Minibinder variants against an HK97 gp10 family phage protein

The site on this HK97 gp10 family phage protein from Alphaproteobacteria posed a problem of mixed chemistry. Its helices and loops placed alanine, leucine and proline close to long, charged side chains. A binder covering such a surface has to displace water from the nonpolar groups without leaving charges buried and unpaired.

Target sequence: MSQQLDRLNRRMAAIPVAVRRAVIPALEKGAEEVAAAQRALAPDDPATGAPDLRTSITVTPPGQATPAYSQPGGSLMASELEALVTAGNTNVRYAHLQEYGTKRHAAQPFFWPGFRLARKRAANRIKRAIGKAVREGWTNG

Starting minibinder, 65 residues: GPVIEELKEIYKDLVEYRDEMSKEELFEVADLMIEQLERMIRNGKDVEENKELIKKLKEFREEVS

Co-folded model of the target and the binder:
Amino acid sequence: MSQQLDRLNRRMAAIPVAVRRAVIPALEKGAEEVAAAQRALAPDDPATGAPDLRTSITVTPPGQATPAYSQPGGSLMASELEALVTAGNTNVRYAHLQEYGTKRHAAQPFFWPGFRLARKRAANRIKRAIGKAVREGWTNG
Amino acid sequence: GPVIEELKEIYKDLVEYRDEMSKEELFEVADLMIEQLERMIRNGKDVEENKELIKKLKEFREEVS
């Protein structure tokens, strides 16, 4: 009884650690997939202009700050279990205007539509990584 | 190039996840893709591939309607 309970407790304790270890790489990979989709939808014309907006799309790993002047929300610290995708930096400050428009400039949204679609593929990646980590944590614990 | 290849991946995502998104979301993405493809065609980049994907996107929009 006590020995079997101790083994069960170790297995249960191992699952959160294994999940965390697997989730971080999956978050980063998924964020890169989101960023790739957003870059493809960005209104920069690769043939006729500098791709400043597209190249300002940045993935920020857990525990790091997003670029200065990035959107949404300005520069933010990514939490321990968070990867962020932002547009804009010190040199490219117009992502918000492009997304939402002004009285004189019609909106050409790209960031949130790209995020909403690519997030589904990224979520499936994270879900698979969690499932694998749970199975491995159970057998290794 | 790299842009057309990513747009092809987004098209696959539209088809794969169509039942998990609203019509408005699907149209928003499809229309943005068409705008990018038309821009590339005007600039002479990957014209035949871009026209082919536009055709697929327009057919997709009609199916979702």

All structures and binding outcomes here came from computational prediction, and none was measured in an experiment. Each mutant was made from the parent, meaning the best design up to that point, and every substitution was in the binder.

Mutant 1. Tyr17→Asp in helix 1 was combined with Gln36→Phe in helix 2. The starting design could not be placed reliably on the target, so none of its residues had assignable contacts. The mutant scored below the parent. It too lacked a dependable pose, and the effect of exchanging a ring for a charge could not be separated from that of adding a ring elsewhere.

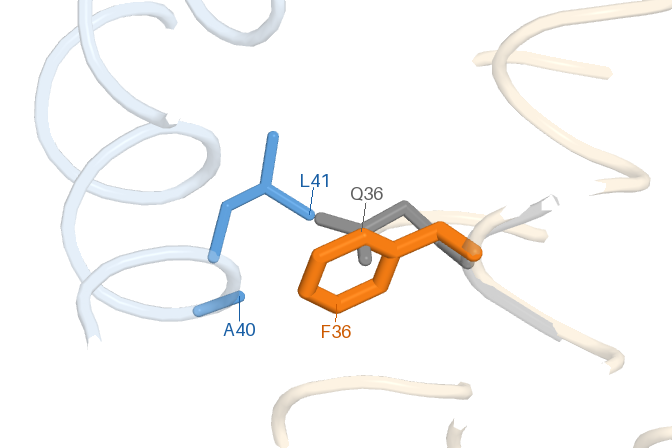
Gln36→Phe near target Ala40 and Leu41, with the parent overlaid on the mutant's pose, the old side chain gray, the new one orange and target residues blue. Each close-up shows one of several predicted models, with close polar atoms joined by dashes; the text goes by what most predictions agree on, which may be fewer bonds.

Mutant 2. Glu6→Leu and Asp13→Ile replaced two helix 1 carboxylates, neither with a known partner, by hydrocarbon side chains. The pair underperformed in silico. The binder's placement stayed uncertain, so added hydrophobicity at these positions had not been enough to settle it.

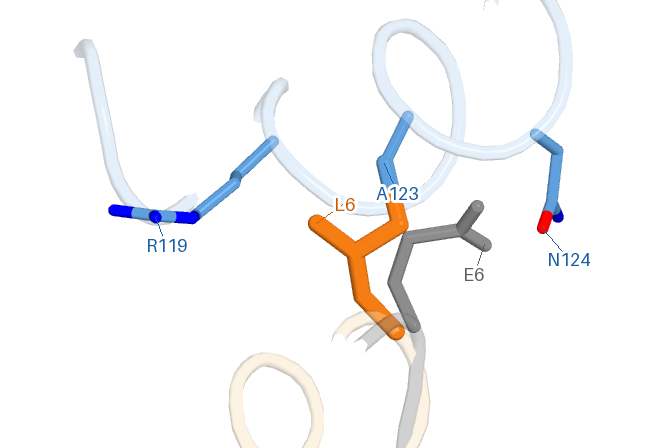
Glu6→Leu with target Arg119, Ala123 and Asn124, the parent overlaid on the mutant's pose.

Mutant 3. Val29→Thr exchanged a methyl group for a hydroxyl in helix 2 while keeping the branched shape. This mutant also scored below the parent. No contacts could be assigned, although a change so similar in size suggested that the position preferred a nonpolar group.

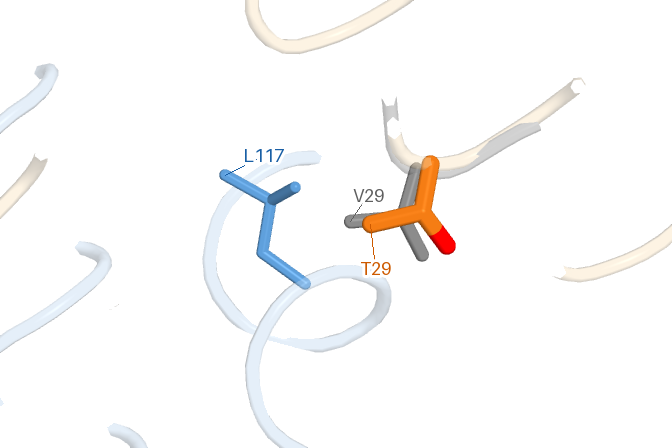
Val29→Thr beside target Leu117, the parent overlaid on the mutant's pose.

Mutant 4. Glu20→Ser removed a negative charge from helix 1, and Asn43→Lys added a positive one to helix 2. The result was about level with the parent, which was retained. In the mutant's model, Ser20 only grazed target Lys120, while Lys43 formed a salt bridge with target Asp44. The charges were complementary, but the two substitutions together brought no net gain.

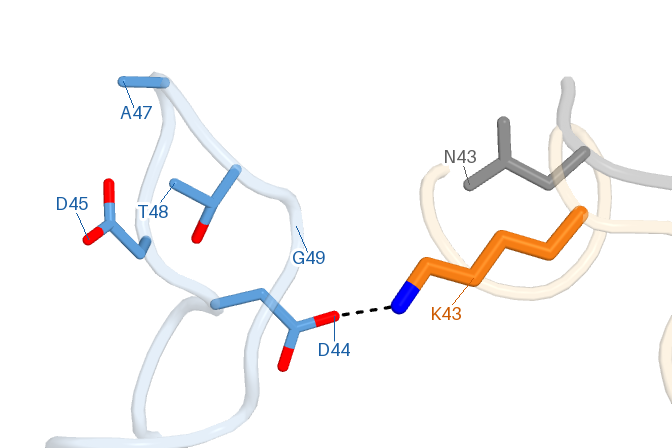
Asn43→Lys with target Asp44, Asp45, Ala47, Thr48 and Gly49.

Mutant 5. Gln36→Ile put a branched hydrocarbon in place of an amide in helix 2. It underperformed the parent in silico and gave no trustworthy pose. Both mutants with a nonpolar residue here had now fallen short, hinting that the amide's hydrogen bonding might matter.

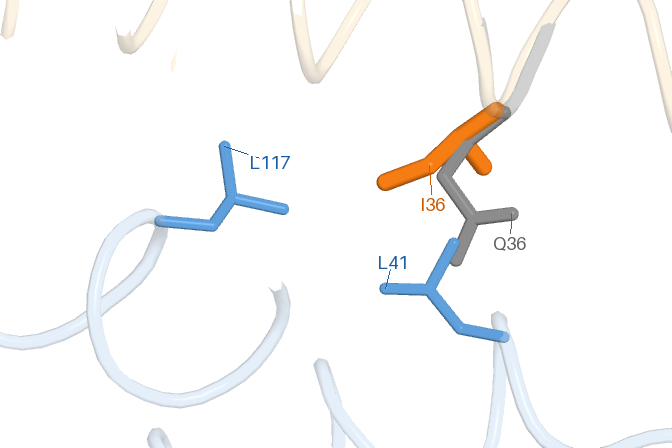
Gln36→Ile near target Leu41 and Leu117, the parent overlaid on the mutant's pose.

Mutant 6. Glu6→Leu was paired this time with Asp13→Asn, which kept roughly the shape of aspartate without its charge. The mutant scored below the parent. Loss of helix 1 acids, shared with mutant 2, was a possible cause, but the complex was too uncertain to support a structural explanation.

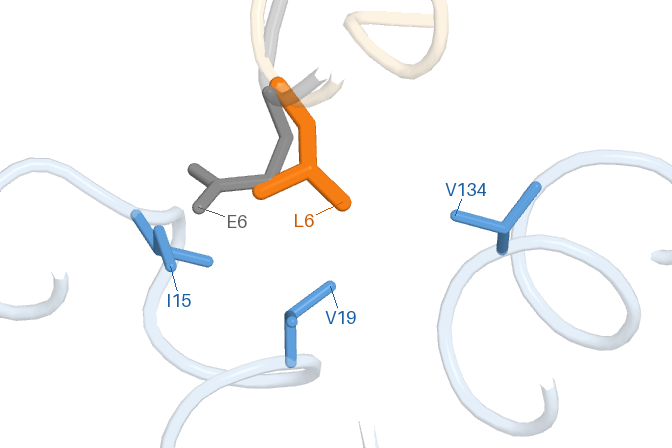
Glu6→Leu with target Ile15, Val19 and Val134, the parent overlaid on the mutant's pose.

Mutant 7. In helix 1, Leu7→Ile moved a side-chain branch toward the backbone, and Glu9→Tyr replaced an acid with an aromatic ring. Together they underperformed in silico. With no reliable pose before or after, contacts could not explain why.

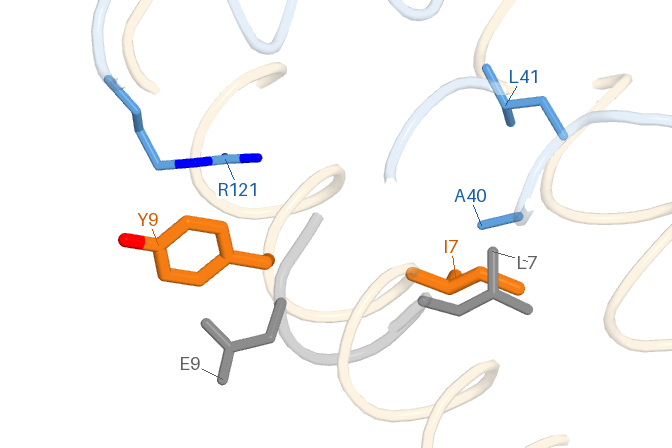
Leu7→Ile and Glu9→Tyr with target Ala40, Leu41 and Arg121.

Mutant 8. Ile10→Leu moved a branch away from the backbone at a helix 1 position with no established contacts. The mutant scored far above the parent. The binder now had a defined pose, with Leu10 resting against target Ala37, Leu41 and Leu117. Because the two residues are isomers, the gain probably came from a better fit to this nonpolar patch, perhaps aided by leucine's greater helix propensity. This mutant became the parent.

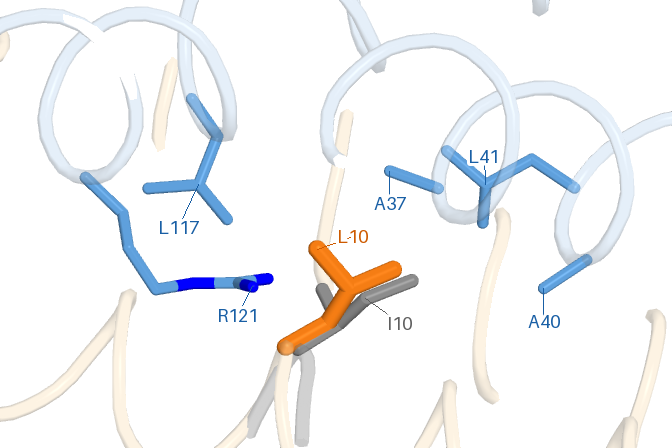
Ile10→Leu among target Ala37, Ala40, Leu41, Leu117 and Arg121.

Mutant 9. Tyr17→Phe was combined with Asn43→Lys. Tyr17 had lain against target Lys120 and Arg121 and hydrogen-bonded to Asn124, whereas binder Asn43 had no consistent partner. The mutant outperformed the parent in silico. Phe17 lost the hydrogen bond but kept the packing and added target Leu117, and Lys43 paired with target Asp44. Binder Glu20 stopped packing against target Lys120. Either the added nonpolar contact or the salt bridge could have helped, and both substitutions were carried forward.

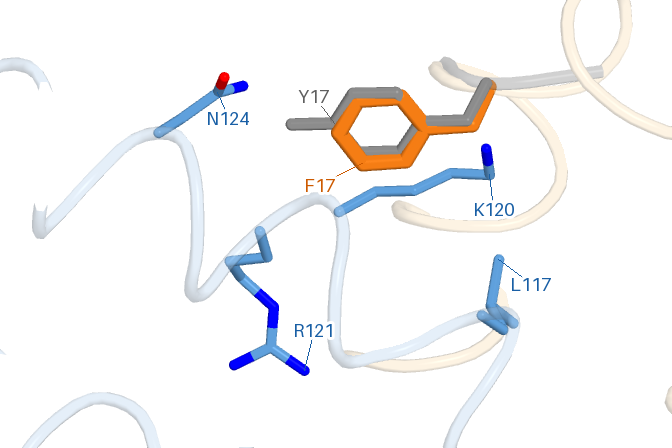
Tyr17→Phe with target Leu117, Lys120, Arg121 and Asn124.

Mutant 10. Val29→Ser placed a small polar residue where valine had touched target Pro113. It scored below the parent. Ser29 contacted target Leu117 instead, while binder Leu10 lost target Leu41, and binder Asp13 and Met21 lost target Leu117. As with threonine earlier, a hydroxyl seemed poorly suited to these hydrocarbon surroundings.

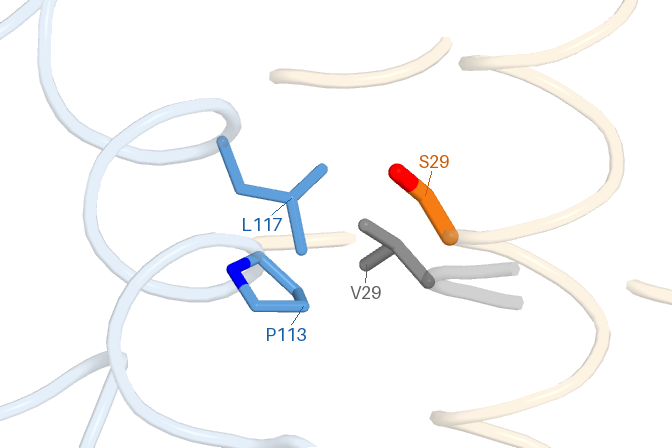
Val29→Ser beside target Pro113 and Leu117.

Mutant 11. Asp13→Glu lengthened a helix 1 acid by one methylene. Asp13 had packed against target Leu117 and Arg121 and formed a salt bridge with the arginine. The mutant fell far below the parent and could no longer be placed with confidence. Since charge was unchanged, the shorter reach of aspartate probably mattered, a reading compatible with the earlier isoleucine and asparagine mutants, which lacked the acid altogether.

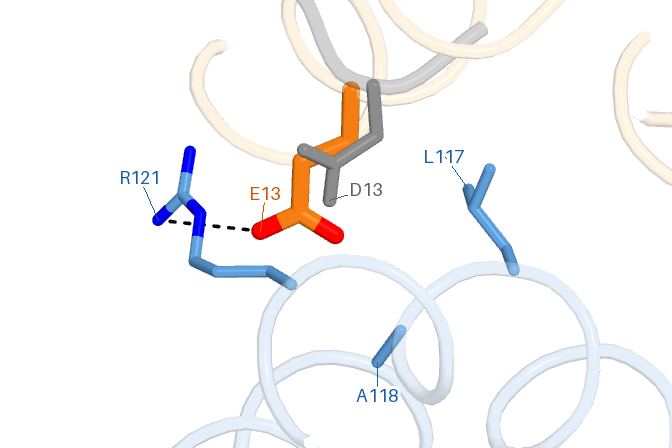
Asp13→Glu with target Leu117, Ala118 and Arg121.

Mutant 12. Leu14→Gln in helix 1 and Val29→Tyr in helix 2 changed residues that had contacted target Leu117 and Pro113, respectively. In silico, the pair underperformed by a wide margin, and no dependable pose remained. Burying an amide, crowding a large ring into a valine's space, or both could have disrupted the nonpolar interface.

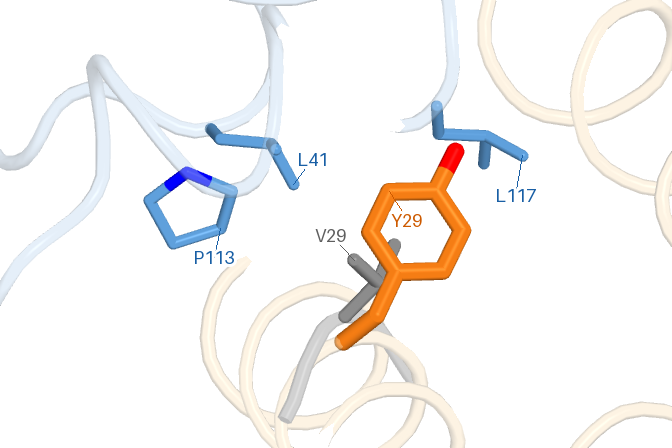
Val29→Tyr near target Leu41, Pro113 and Leu117, the mutant overlaid on the parent's pose.

Mutant 13. Glu9→Leu in helix 1 came with Leu32→Ala in helix 2. Glu9 had only brushed target Arg121, and binder Leu32 had sat against target Leu41 and Pro113. This mutant scored above the parent. Leu9 packed against the arginine, and Ala32 kept both of its predecessor's partners. Binder Glu6 gave up a salt bridge with target Arg121 and gained a hydrogen bond to the backbone of target Ala37. Binder Glu20 gained a backbone hydrogen bond with target Lys120, and binder Glu25 reached target Arg116, although binder Leu10 lost target Leu41. Leucine may have suited the arginine's aliphatic stem, or alanine may have let the helices settle closer. Neither substitution was tested alone, and both passed into the new parent.

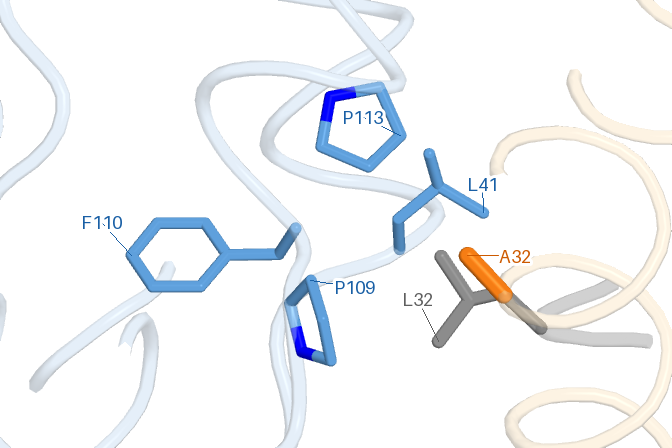
Leu32→Ala with target Leu41, Pro109, Phe110 and Pro113.

Mutant 14. Glu6→Phe and Phe17→Met both lay in helix 1. Glu6 had covered target Ala36, Ala37 and Ala40 and hydrogen-bonded to the Ala37 backbone, while Phe17 had rested on target Lys120 and Arg121. The mutant underperformed in silico. Phe6 covered the same alanines without the hydrogen bond, and Met17 touched target Leu117 and Lys120. Binder Val3 and Leu7 lost target Ala40, and binder Leu9 lost target Arg121. These losses apparently outweighed new salt bridges from binder Glu25 to target Arg116 and Arg119.

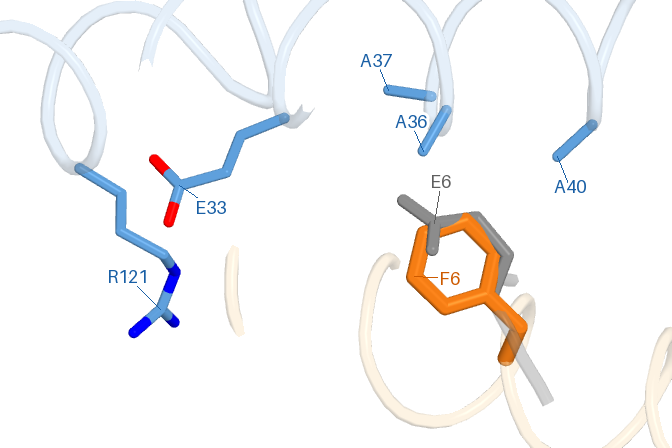
Glu6→Phe with target Glu33, Ala36, Ala37, Ala40 and Arg121.

Mutant 15. Met33→His and Gln36→Lys altered two helix 2 residues that had touched target Leu41. Gln36 had also contacted target Ala40 and hydrogen-bonded to the backbone of target Ala40 and Ala42. The result was far below the parent. His33 made only glancing contact with target Leu41 and Leu117, and Lys36 kept target Leu41 and the Ala42 bond but lost Ala40. Binder Glu6 also lost its hydrogen bond. A polar ring and a charge were plausibly costly beside the target's leucine, though their separate effects were unknown.

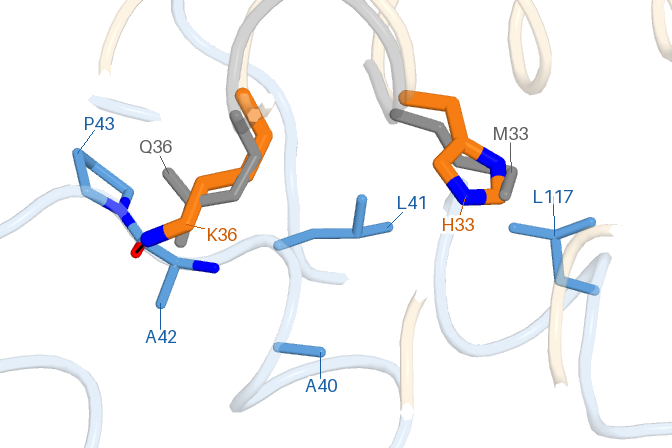
Gln36→Lys and Met33→His with target Ala40, Leu41, Ala42, Pro43 and Leu117.

Mutant 16. Phe17→Val and Glu20→Gly shrank two residues late in helix 1. Phe17 had spanned target Lys120 and Arg121, and Glu20 had made a backbone hydrogen bond with that lysine. The mutant underperformed heavily in silico. Val17 reached only target Lys120, Gly20 scarcely met target Arg119, and binder Glu6 and Leu9 lost target Ala37 and Arg121, respectively. Reduced packing was one likely cause, and the low helix propensity of both new residues was another.

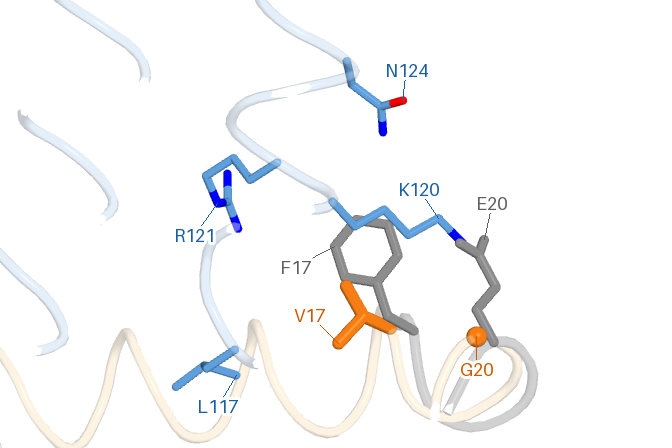
Phe17→Val and Glu20→Gly with target Leu117, Lys120, Arg121 and Asn124.

Mutant 17. Leu9→Met and Leu14→Phe replaced helix 1 leucines that had contacted target Arg121 and Leu117, respectively. The pair scored far below the parent. Met9 found no stable partner, while Phe14 stayed on target Leu117. Binder Val3 and Glu6 lost target Ala40 and Ala37, respectively, even as binder Glu25 gained salt bridges with target Arg116 and Arg119. The bulkier ring may have shifted helix 1, but the lost contact at position 9 could also have been responsible.

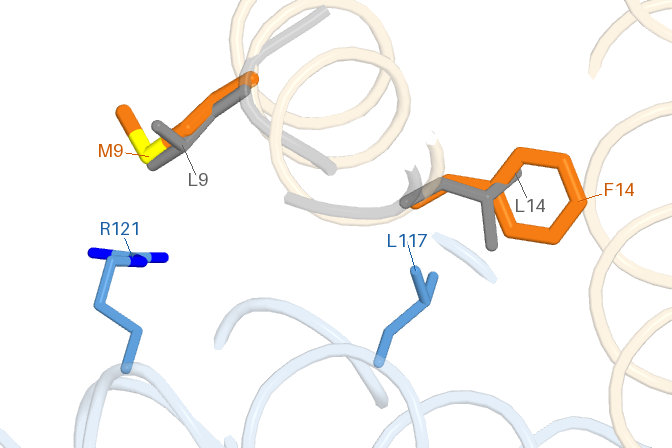
Leu14→Phe and Leu9→Met beside target Leu117 and Arg121.

Mutant 18. Phe17→Tyr restored the hydroxyl to the ring that had lain on target Lys120 and Arg121. The mutant roughly matched the parent, which was kept. Tyr17 held both contacts and hydrogen-bonded to target Asn124, while binder Gln36 stopped packing against target Ala40. The ring thus seemed to matter more than the hydroxyl. This pointed tentatively to Lys43 as the source of the gain in mutant 9, although the backgrounds differed and mutant 4 had carried that lysine without a net benefit.

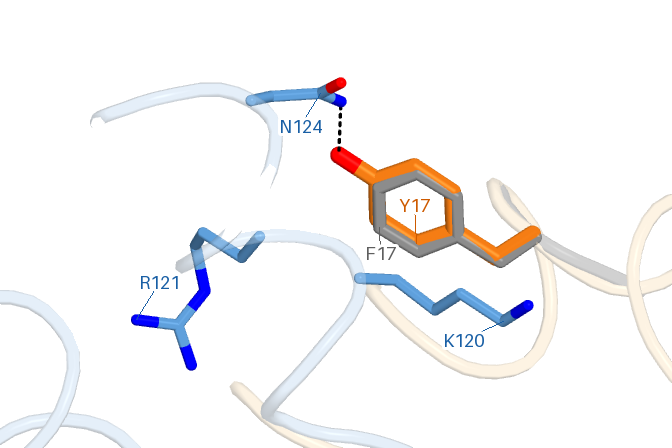
Phe17→Tyr with target Lys120, Arg121 and Asn124.

The best design overall was mutant 13, which carried Glu9→Leu, Ile10→Leu, Tyr17→Phe, Leu32→Ala and Asn43→Lys. It scored far above the starting design, and its interface was predicted with confidence.

Final sequence: GPVIEELKLLYKDLVEFRDEMSKEELFEVADAMIEQLERMIRKGKDVEENKELIKKLKEFREEVS

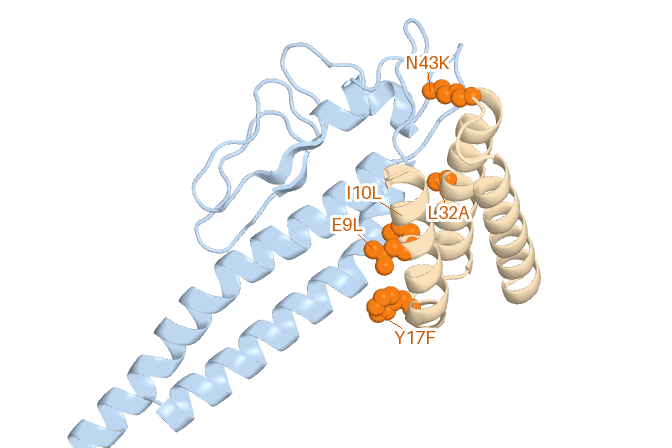
The final complex, with the target pale blue, the binder pale orange and side chains that differ from the start shown as orange spheres.

The predictions favored a binder with a closely fitted nonpolar center over target Ala37, Leu41, Pro113 and Leu117. Leucine at binder position 10 had the clearest support, and Leu14, Val29, Ala32 and Met33 completed that surface. Along target Lys120 and Arg121, the favored binder offered an aromatic ring at position 17, either phenylalanine or tyrosine, and leucine at position 9, whose benefit was seen only together with Ala32.

Around this center, the models favored polar groups with suitable reach: binder Asp13 for target Arg121, binder Glu6 and Gln36 for the target backbone, and probably binder Lys43 for target Asp44. Binder Glu28 and Arg39 also engaged target Arg116 and Gln108, respectively, but were never varied. The predictions argued against lengthening Asp13, placing isoleucine at position 10 or 36, and putting a hydroxyl at position 29. Paired substitutions further cautioned against polar or bulkier residues in the center and against losing the ring at position 17. Extra salt bridges at the rim did not rescue mutants whose helix 1 packing had loosened.